Mutating a nanobody against a Bacteroidota DUF3291 protein

The target was a DUF3291 domain-containing protein from Bacteroidota.

Target sequence: MIISTTELRVKDLLQLPLFFRLSKASVEQARRAPGNLQVSVRGTLLSGMTLTAWKDEASMMAYRNSGAHAEAMRNLKKVTRRYRTIWYEADGIPNWKEARQKLLQKPFREF

Starting nanobody, numbered sequentially rather than by an antibody scheme: QVQLQESGGGLVQPGGSLRLSCAASGTTISSNSMGWYRQAPGKERELVASITNDGRTYYAESVEGRFTISRDNVKNTLYLQMNSLKPEDTAMYYCRDFNANSWGQGTQVTVSS

Folding the sequences together gives this model.
């Protein structure tokens, strides 16, 4: 099983409408994607975390490289102040504390 | 201690039906993502159906339209209804709790004429 966890902060208040549209479309795509086992989202107005669980790496990569998620990645610099992500093989779906501890291994990318 | 116990496997003719059950203890399946896997002899274990904590379902292409995953949160039990069974569905079937990282012992399903 593959776990993908992302943390990000919105660039500013002017980008909120586009950020939310892209994020909503990406979450909806993940929920319908073949091989998705869970989608969890938390956060505040300007900050968020996403956790997705996948049966295998192929299922996760098919999601990441297509559709609304691919569009969101093309707009990352425009709508995002900082961003970090990790994906890894796991035997179970982590809770938010465990997921955040994995993210601490990765530096933020600043824009 | 998390325990998952499958039941309901057996020998069935092609076109027949079986309902698998997975009784859970030490975990609350209503809060968890759950799945059914199968393993045929000489093959890797594969995911055939899953249900998320919020009730969304996934099915492998080979079982889509024939199998239905469900759960009874009062009985803390996961189900797999298997209809229109084929010889290719012959396998050991395993229940999994993805959040507790737990597996059942398995139940054998054999589809033979």
């Amino acid at each position: 099983m593959i776990i993908s966890t992302t943390e990000l902060r919105v660039k500013d208040l002017l980008q909120l409408p586009l950020f939310f549209r892209l994020s909503k479309a990406s979450v909806e795509q993940a929920r319908r994607a073949p091989g998705n086992l869970q989608v969890s989202v938390r956060g505040t107005l300007l900050s968020g975390m996403t956790l997705t669980a996948w049966k295998d790496e192929a299922s996760m990569m098919a999601y990441r490289n297509s559709g609304a998620h691919a569009e969101a990645m093309r707009n990352l610099k425009k709508v995002t102040r900082r961003y970090r992500t990790i994906w890894y093989e796991a035997d179970g779906i982590p809770n938010w504390k465990e997921a955040r501890q994995k993210l601490l291994q990765k530096p933020f990318r600043e824009f | 201690q998390v325990q998952l116990q499958e039941s309901g496997g057996g020998l069935v003719q092609p076109g027949g039906s079986l309902r698998l059950s997975c009784a859970a203890s030490g975990t609350t399946i209503s809060s968890n993502s759950m799945g059914w896997y199968r393993q045929a002899p000489g093959k890797e274990r594969e995911l055939v159906a899953s249900i998320t904590n919020d009730g969304r379902t996934y099915y492998a292409e080979s079982v889509e339209g024939r199998f239905t995953i469900s759960r009874d949160n009062v009985k803390n039990t996961l189900y797999l209804q298997m209809n229109s069974l084929k010889p290719e569905d012959t396998a050991m079937y395993y229940c999994r709790d993805f959040n507790a990282n737990s597996w059942g012992q398995g139940t054998q399903v054999t589809v033979s004429s």

All structures and binding outcomes here were predicted computationally, and none was measured in an experiment.

In the D54E mutant, the predicted interaction with the target was greatly weakened. D54, in the nanobody's CDR2, had formed a salt bridge with R31 on a target helix. Glutamate keeps the charge and reaches one methylene farther, yet the mutant could not be placed reliably, so there were no new contacts to explain the loss. The starting design remained the running best.

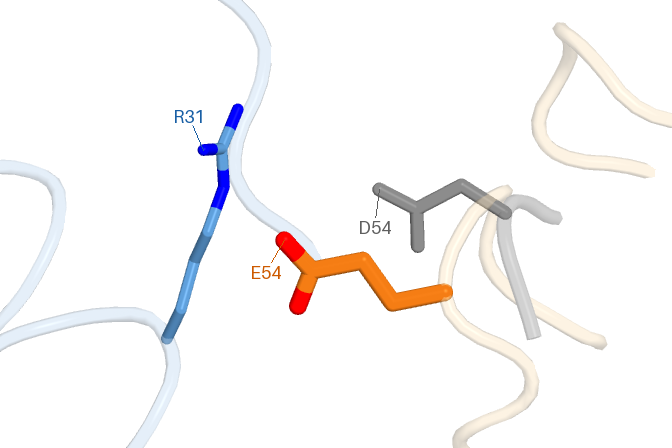
D54E beside target R31, with the old side chain in gray, the new one in orange and target residues in blue. The close-ups each come from a single predicted structure, whose polar contacts are dashed; some don't hold up in repeat predictions, and the text doesn't count them.

Following Y58R/F98I, predicted binding was sharply reduced. Y58 in CDR2 had rested against the target's loop residues P34, G35 and K55. F98 in CDR3 had nestled among target M1, L37 and I93, with a backbone-to-backbone hydrogen bond to I93. No dependable pose emerged. Arginine might have been repelled by K55, or isoleucine might have fitted the hydrophobic patch poorly, but the pair did not separate these possibilities.

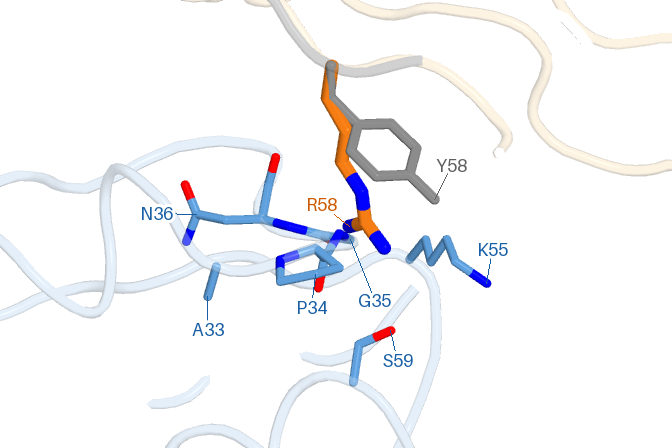
Y58R laid onto the earlier design's pose, near target P34, G35, N36 and K55.

S33K/F98R was expected to weaken the complex severely. S33 in CDR1 had hydrogen bonded to the target's L37 backbone and to Q38, both in a strand. This mutant also lacked a trustworthy pose. Lysine was probably too long for the serine's close-range role, and arginine brought charge to the nonpolar surface that F98 had covered, so either could have been responsible.

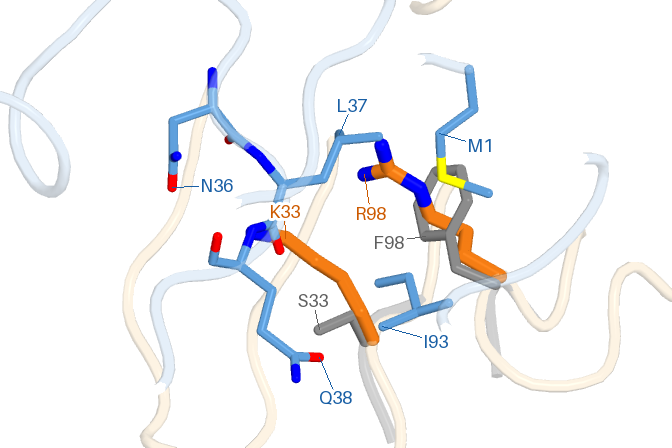
S33K/F98R laid onto the earlier design's pose, with target M1, L37, Q38 and I93.

In the Y58N mutant, the modelled interaction was strengthened. The tyrosine's packing against target P34, G35 and K55 gave way to a hydrogen bond from asparagine to the backbone of target N36. This suggested that the loop's exposed backbone was better served by a small amide than by an aromatic ring. Y58N became the running best.

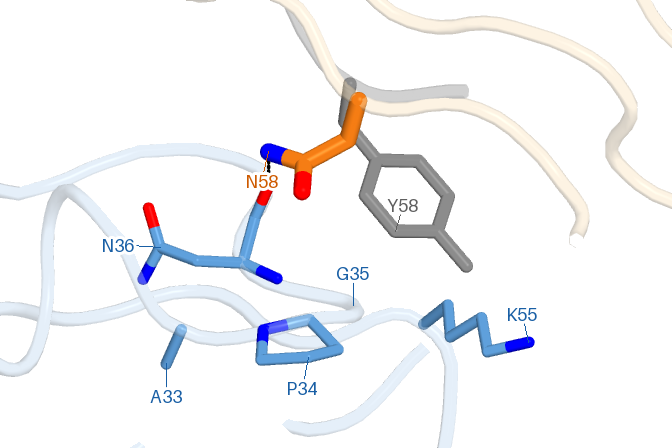
Y58N beside the target loop from A33 to N36, with target K55.

Following R56F/A100R, computed binding was enhanced. R56 in CDR2 had lain against target R31, putting like charges close together. Phenylalanine removed that repulsion and packed against both R31 and R32, as aromatic rings often do with arginines. The nanobody's N58 also gained packing with target P34 and a hydrogen bond to the G35 backbone. Position 100 in CDR3 made no lasting contact as either alanine or arginine, so R56F was the likelier contributor, though it was not tested alone. Both mutations were carried forward.

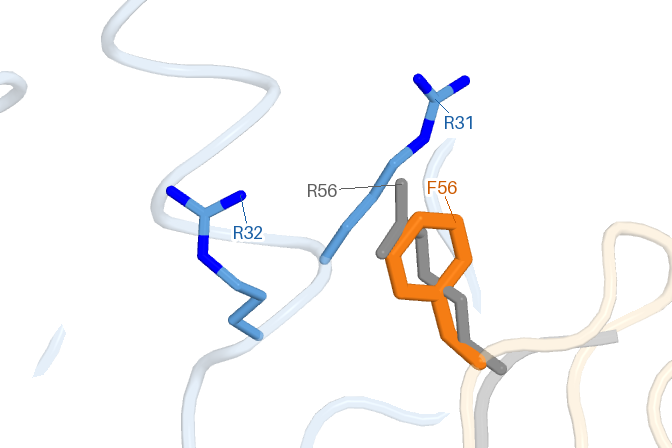
R56F with target R31 and R32.

T52R/D54A was predicted to weaken the complex considerably. T52 in CDR2 had only grazed target N36, L37 and Q38. Arginine there lay along R31, L37 and Q38 and hydrogen bonded to N36 and the R31 backbone. However, A54 gave up the salt bridge to R31, and the nanobody's N58 lost its new contacts with P34 and G35. The arginine's added contacts apparently did not make up for those losses.

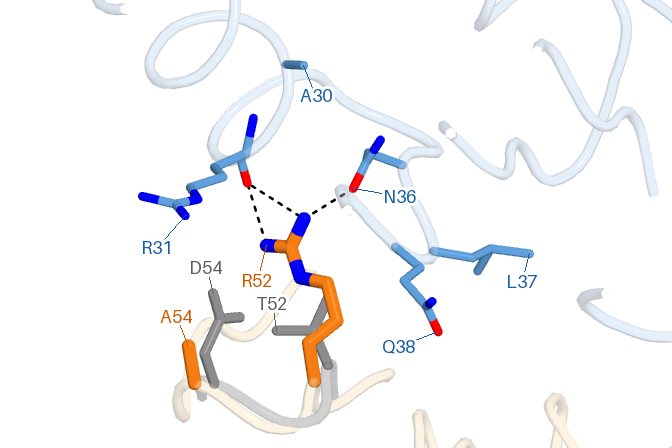
T52R/D54A with target R31, N36, L37 and Q38.

In the N99G mutant, the predicted interaction was much weaker. N99 in CDR3 had hydrogen bonded to target Q38, whereas glycine merely brushed target I93. As a single mutation, this pointed to a real role for the asparagine, although glycine's flexibility may also have loosened the loop.

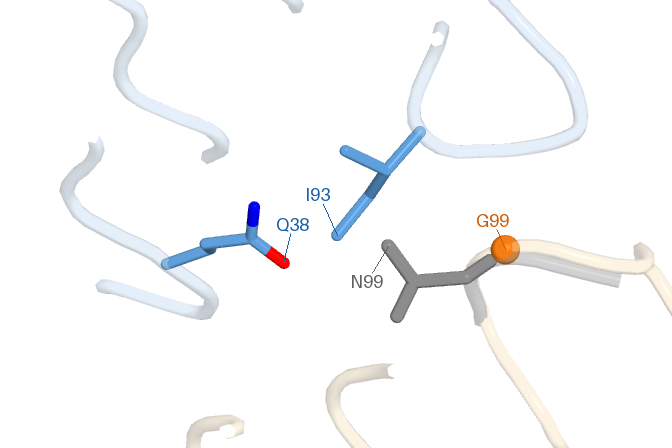
N99G with target Q38 and I93.

Following F56T/F98V, modelled binding fell steeply. Small, branched side chains replaced the nanobody's rings against target R31 and R32 and against M1, L37 and I93. No reliable pose was found. Poorer coverage of either surface was a plausible cause, but the blame could not be divided.

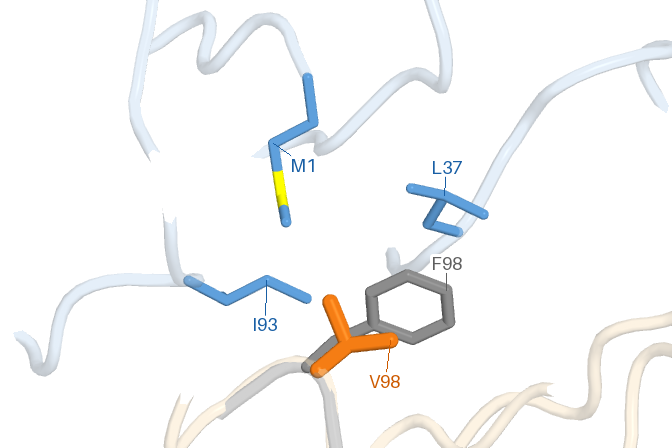
F98V laid onto the earlier design's pose, with target M1, L37 and I93.

D54Q was expected to leave the complex about as stable as before. The salt bridge to target R31 became a hydrogen bond to the same residue, suggesting that a neutral polar partner could stand in for the acid. The running best kept D54.

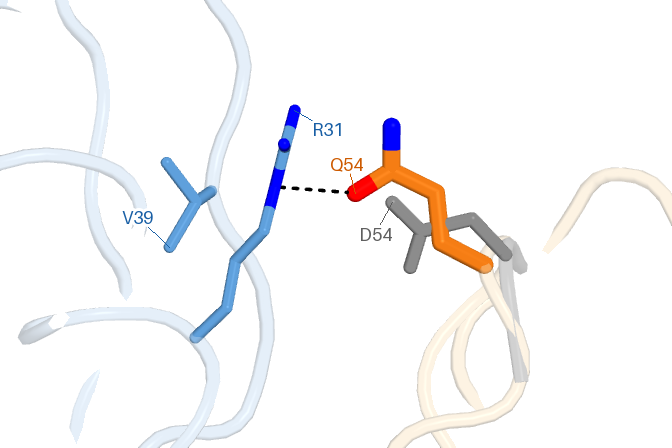
D54Q with target R31 and V39.

In the R96K/F98M mutant, the computed interaction was strengthened. K96 in CDR3 kept the arginine's hydrogen bond to the backbone of target D91. Methionine, long and hydrophobic, preserved the phenylalanine's contacts with M1, L37 and I93, backbone hydrogen bond included. Elsewhere on the nanobody, N58 gained packing with target G35 and N99 with I93, while framework L47 lost touch with target K55. These small shifts did not clearly explain the gain, but the pair became part of the running best.

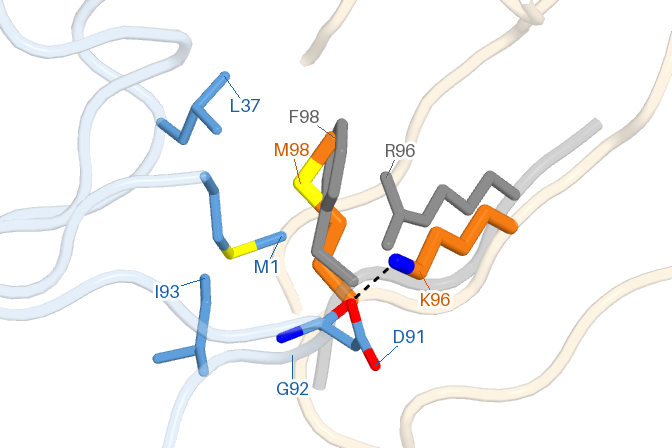
R96K/F98M with target M1, L37, D91 and I93.

Following N58I/N99V, predicted binding was greatly reduced. The nanobody's N58 had hydrogen bonded to the backbone of target G35 and N36, and its N99 to Q38. Neither hydrophobic side chain could make such bonds, which may be why the mutant had no credible pose.

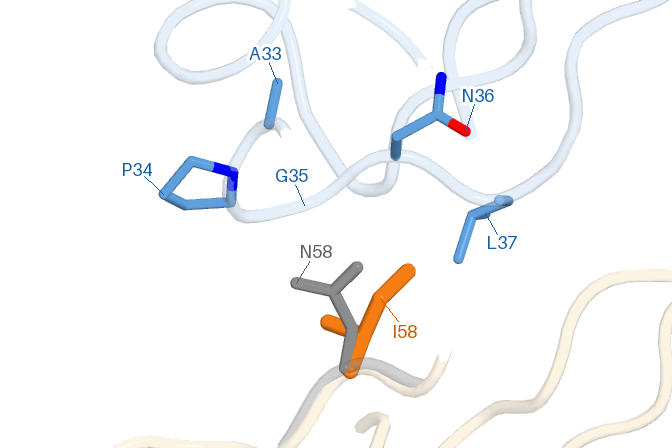
N58I laid onto the earlier design's pose, beside target residues A33 to L37.

S33G/N101D was expected to weaken the complex markedly. Glycine lost the serine's hydrogen bonds to target L37 and Q38. N101 in CDR3 had sat against the target's loop residues D91 and G92, and aspartate kept only the D91 contact, now with like charges side by side. The nanobody's L47 regained target K55, but its T52, F56 and N58 lost packing with L37, R32 and P34, respectively. Both mutations offered a plausible reason for the decline.

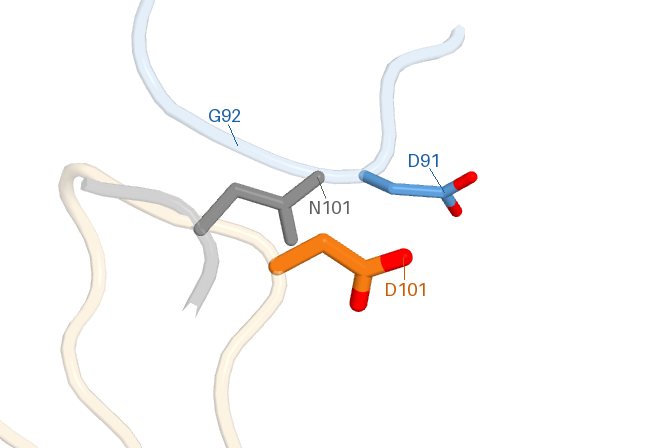
N101D with target D91 and G92.

In the D54E/M98F mutant, the modelled interaction was strengthened. E54 kept the salt bridge to target R31 and also packed against it. The restored F98 made the same contacts as methionine, while the nanobody's N99 lost its packing with target I93. D54E alone had fared badly in the starting design, so its effect seemed to depend on its surroundings, perhaps on having F56 rather than arginine nearby. Neither mutation could be credited separately, and both entered the running best.

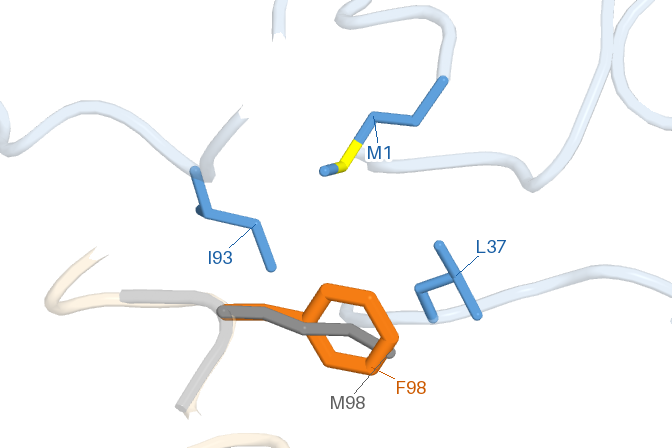
M98F with target M1, L37 and I93.

Following N58E/N101K, computed binding was strongly reduced. The nanobody's N58 had by now been hydrogen bonding to the backbone of target A33, G35 and N36. Glutamate, which lacks the amide's hydrogen donor, kept only the G35 bond and packing with P34. K101 touched target D91 without forming a salt bridge and lost G92, and the nanobody's F56 slipped off R32. An opposite charge near D91 was evidently not enough to rescue this pair.

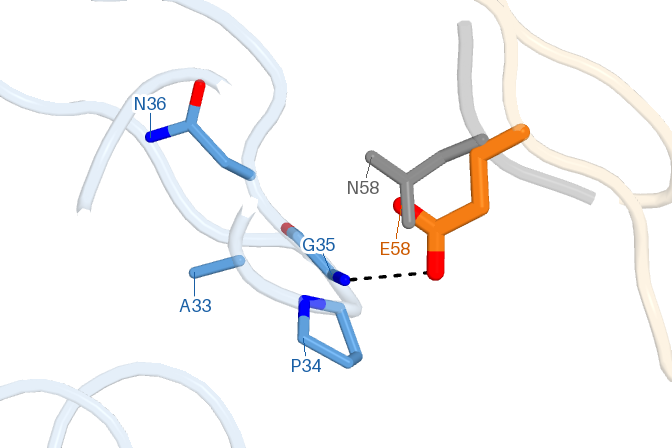
N58E with target A33, P34, G35 and N36.

F56L/K96N was predicted to weaken the complex substantially. Leucine reached target R31 but no longer R32, and asparagine, probably too short, lost the lysine's hydrogen bond to the D91 backbone. The nanobody's N58 also let go of target A33 and P34. With losses in both CDR2 and CDR3, neither mutation could be singled out.

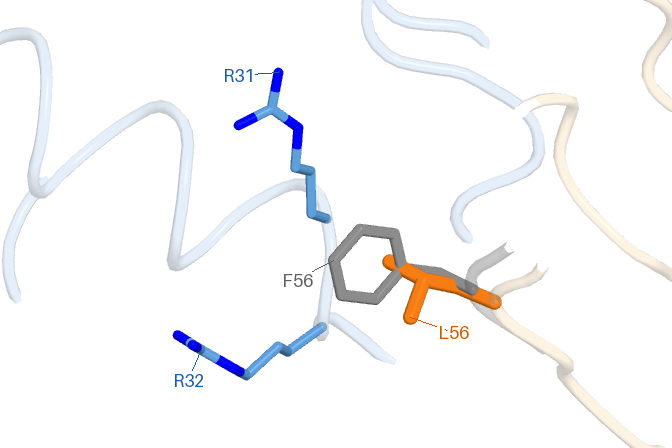
F56L with target R31 and R32.

In the N99L mutant, the predicted interaction was much weaker. The hydrogen bond to target Q38 disappeared and the pose shifted, leaving leucine in only glancing contact with target N65. The nanobody's E54 and F56 lost their packing with R31 and R32, respectively. Leucine is close to asparagine in size, so this result, together with N99G, suggested that the polar amide was what mattered.

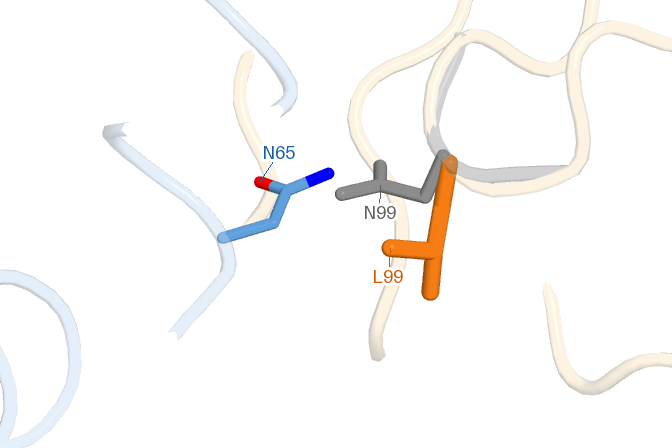
N99L with target N65, the old binder laid onto the new pose.

Following E54W/F98I, modelled binding dropped sharply. The nanobody left its contacts with target R31 and the M1, L37 and I93 patch for a different pose. W54 lay against target R64, A70 and M73, with a backbone hydrogen bond to R109, and I98 met target E57, A58 and M61. Removing the salt bridge and the ring together probably undermined the original site, and the new contacts were a poor substitute.

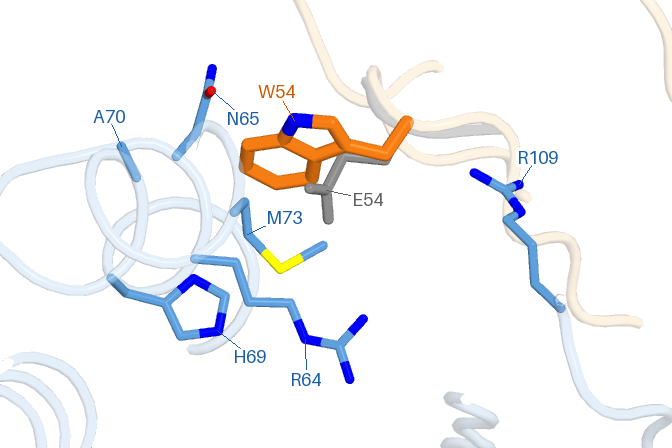
E54W with target R64, A70, M73 and R109, the old binder laid onto the new pose.

The best design overall was the one reached with D54E/M98F, which differed from the start by D54E/R56F/Y58N/R96K/A100R. It was predicted to bind far better than the starting nanobody, with a confidently modelled interface.

Final sequence: QVQLQESGGGLVQPGGSLRLSCAASGTTISSNSMGWYRQAPGKERELVASITNEGFTNYAESVEGRFTISRDNVKNTLYLQMNSLKPEDTAMYYCKDFNRNSWGQGTQVTVSS

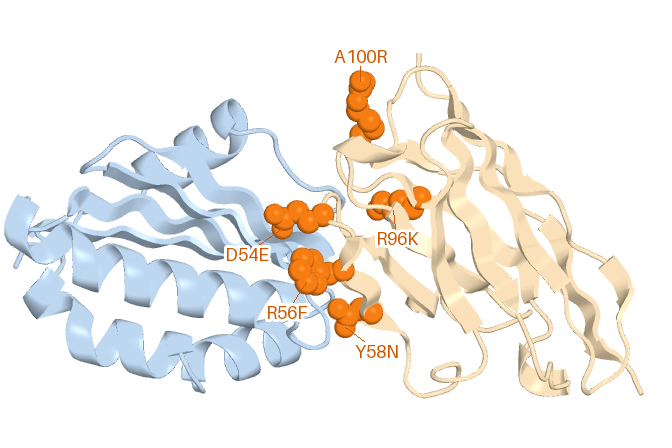
The final complex, with the target in pale blue, the binder in pale orange and the side chains that differ from the start as orange spheres.

The predictions favored a binder that met the target's helical R31 and R32 with an aromatic ring at 56 and a polar partner at 54, where glutamate served best only after other changes. They favored asparagine at 58 for the backbone of the target's A33 to N36 loop. Along the adjoining strand, target L37 and Q38 were held by the nanobody's small S33 and its N99 amide, with packing from T52 and N53. The target's M1, L37 and I93 patch suited phenylalanine or methionine at 98, while its D91 and G92 suited a long basic residue at 96 and a neutral asparagine at 101.

The clearest thing to avoid, on these predictions, was losing the amide at 99. Other warnings came from paired mutations and were less certain: replacing S33 or N58, shrinking 56 or 96, putting a branched or charged residue at 98, charging 52 or 101, and leaving target R31 without a polar partner at 54.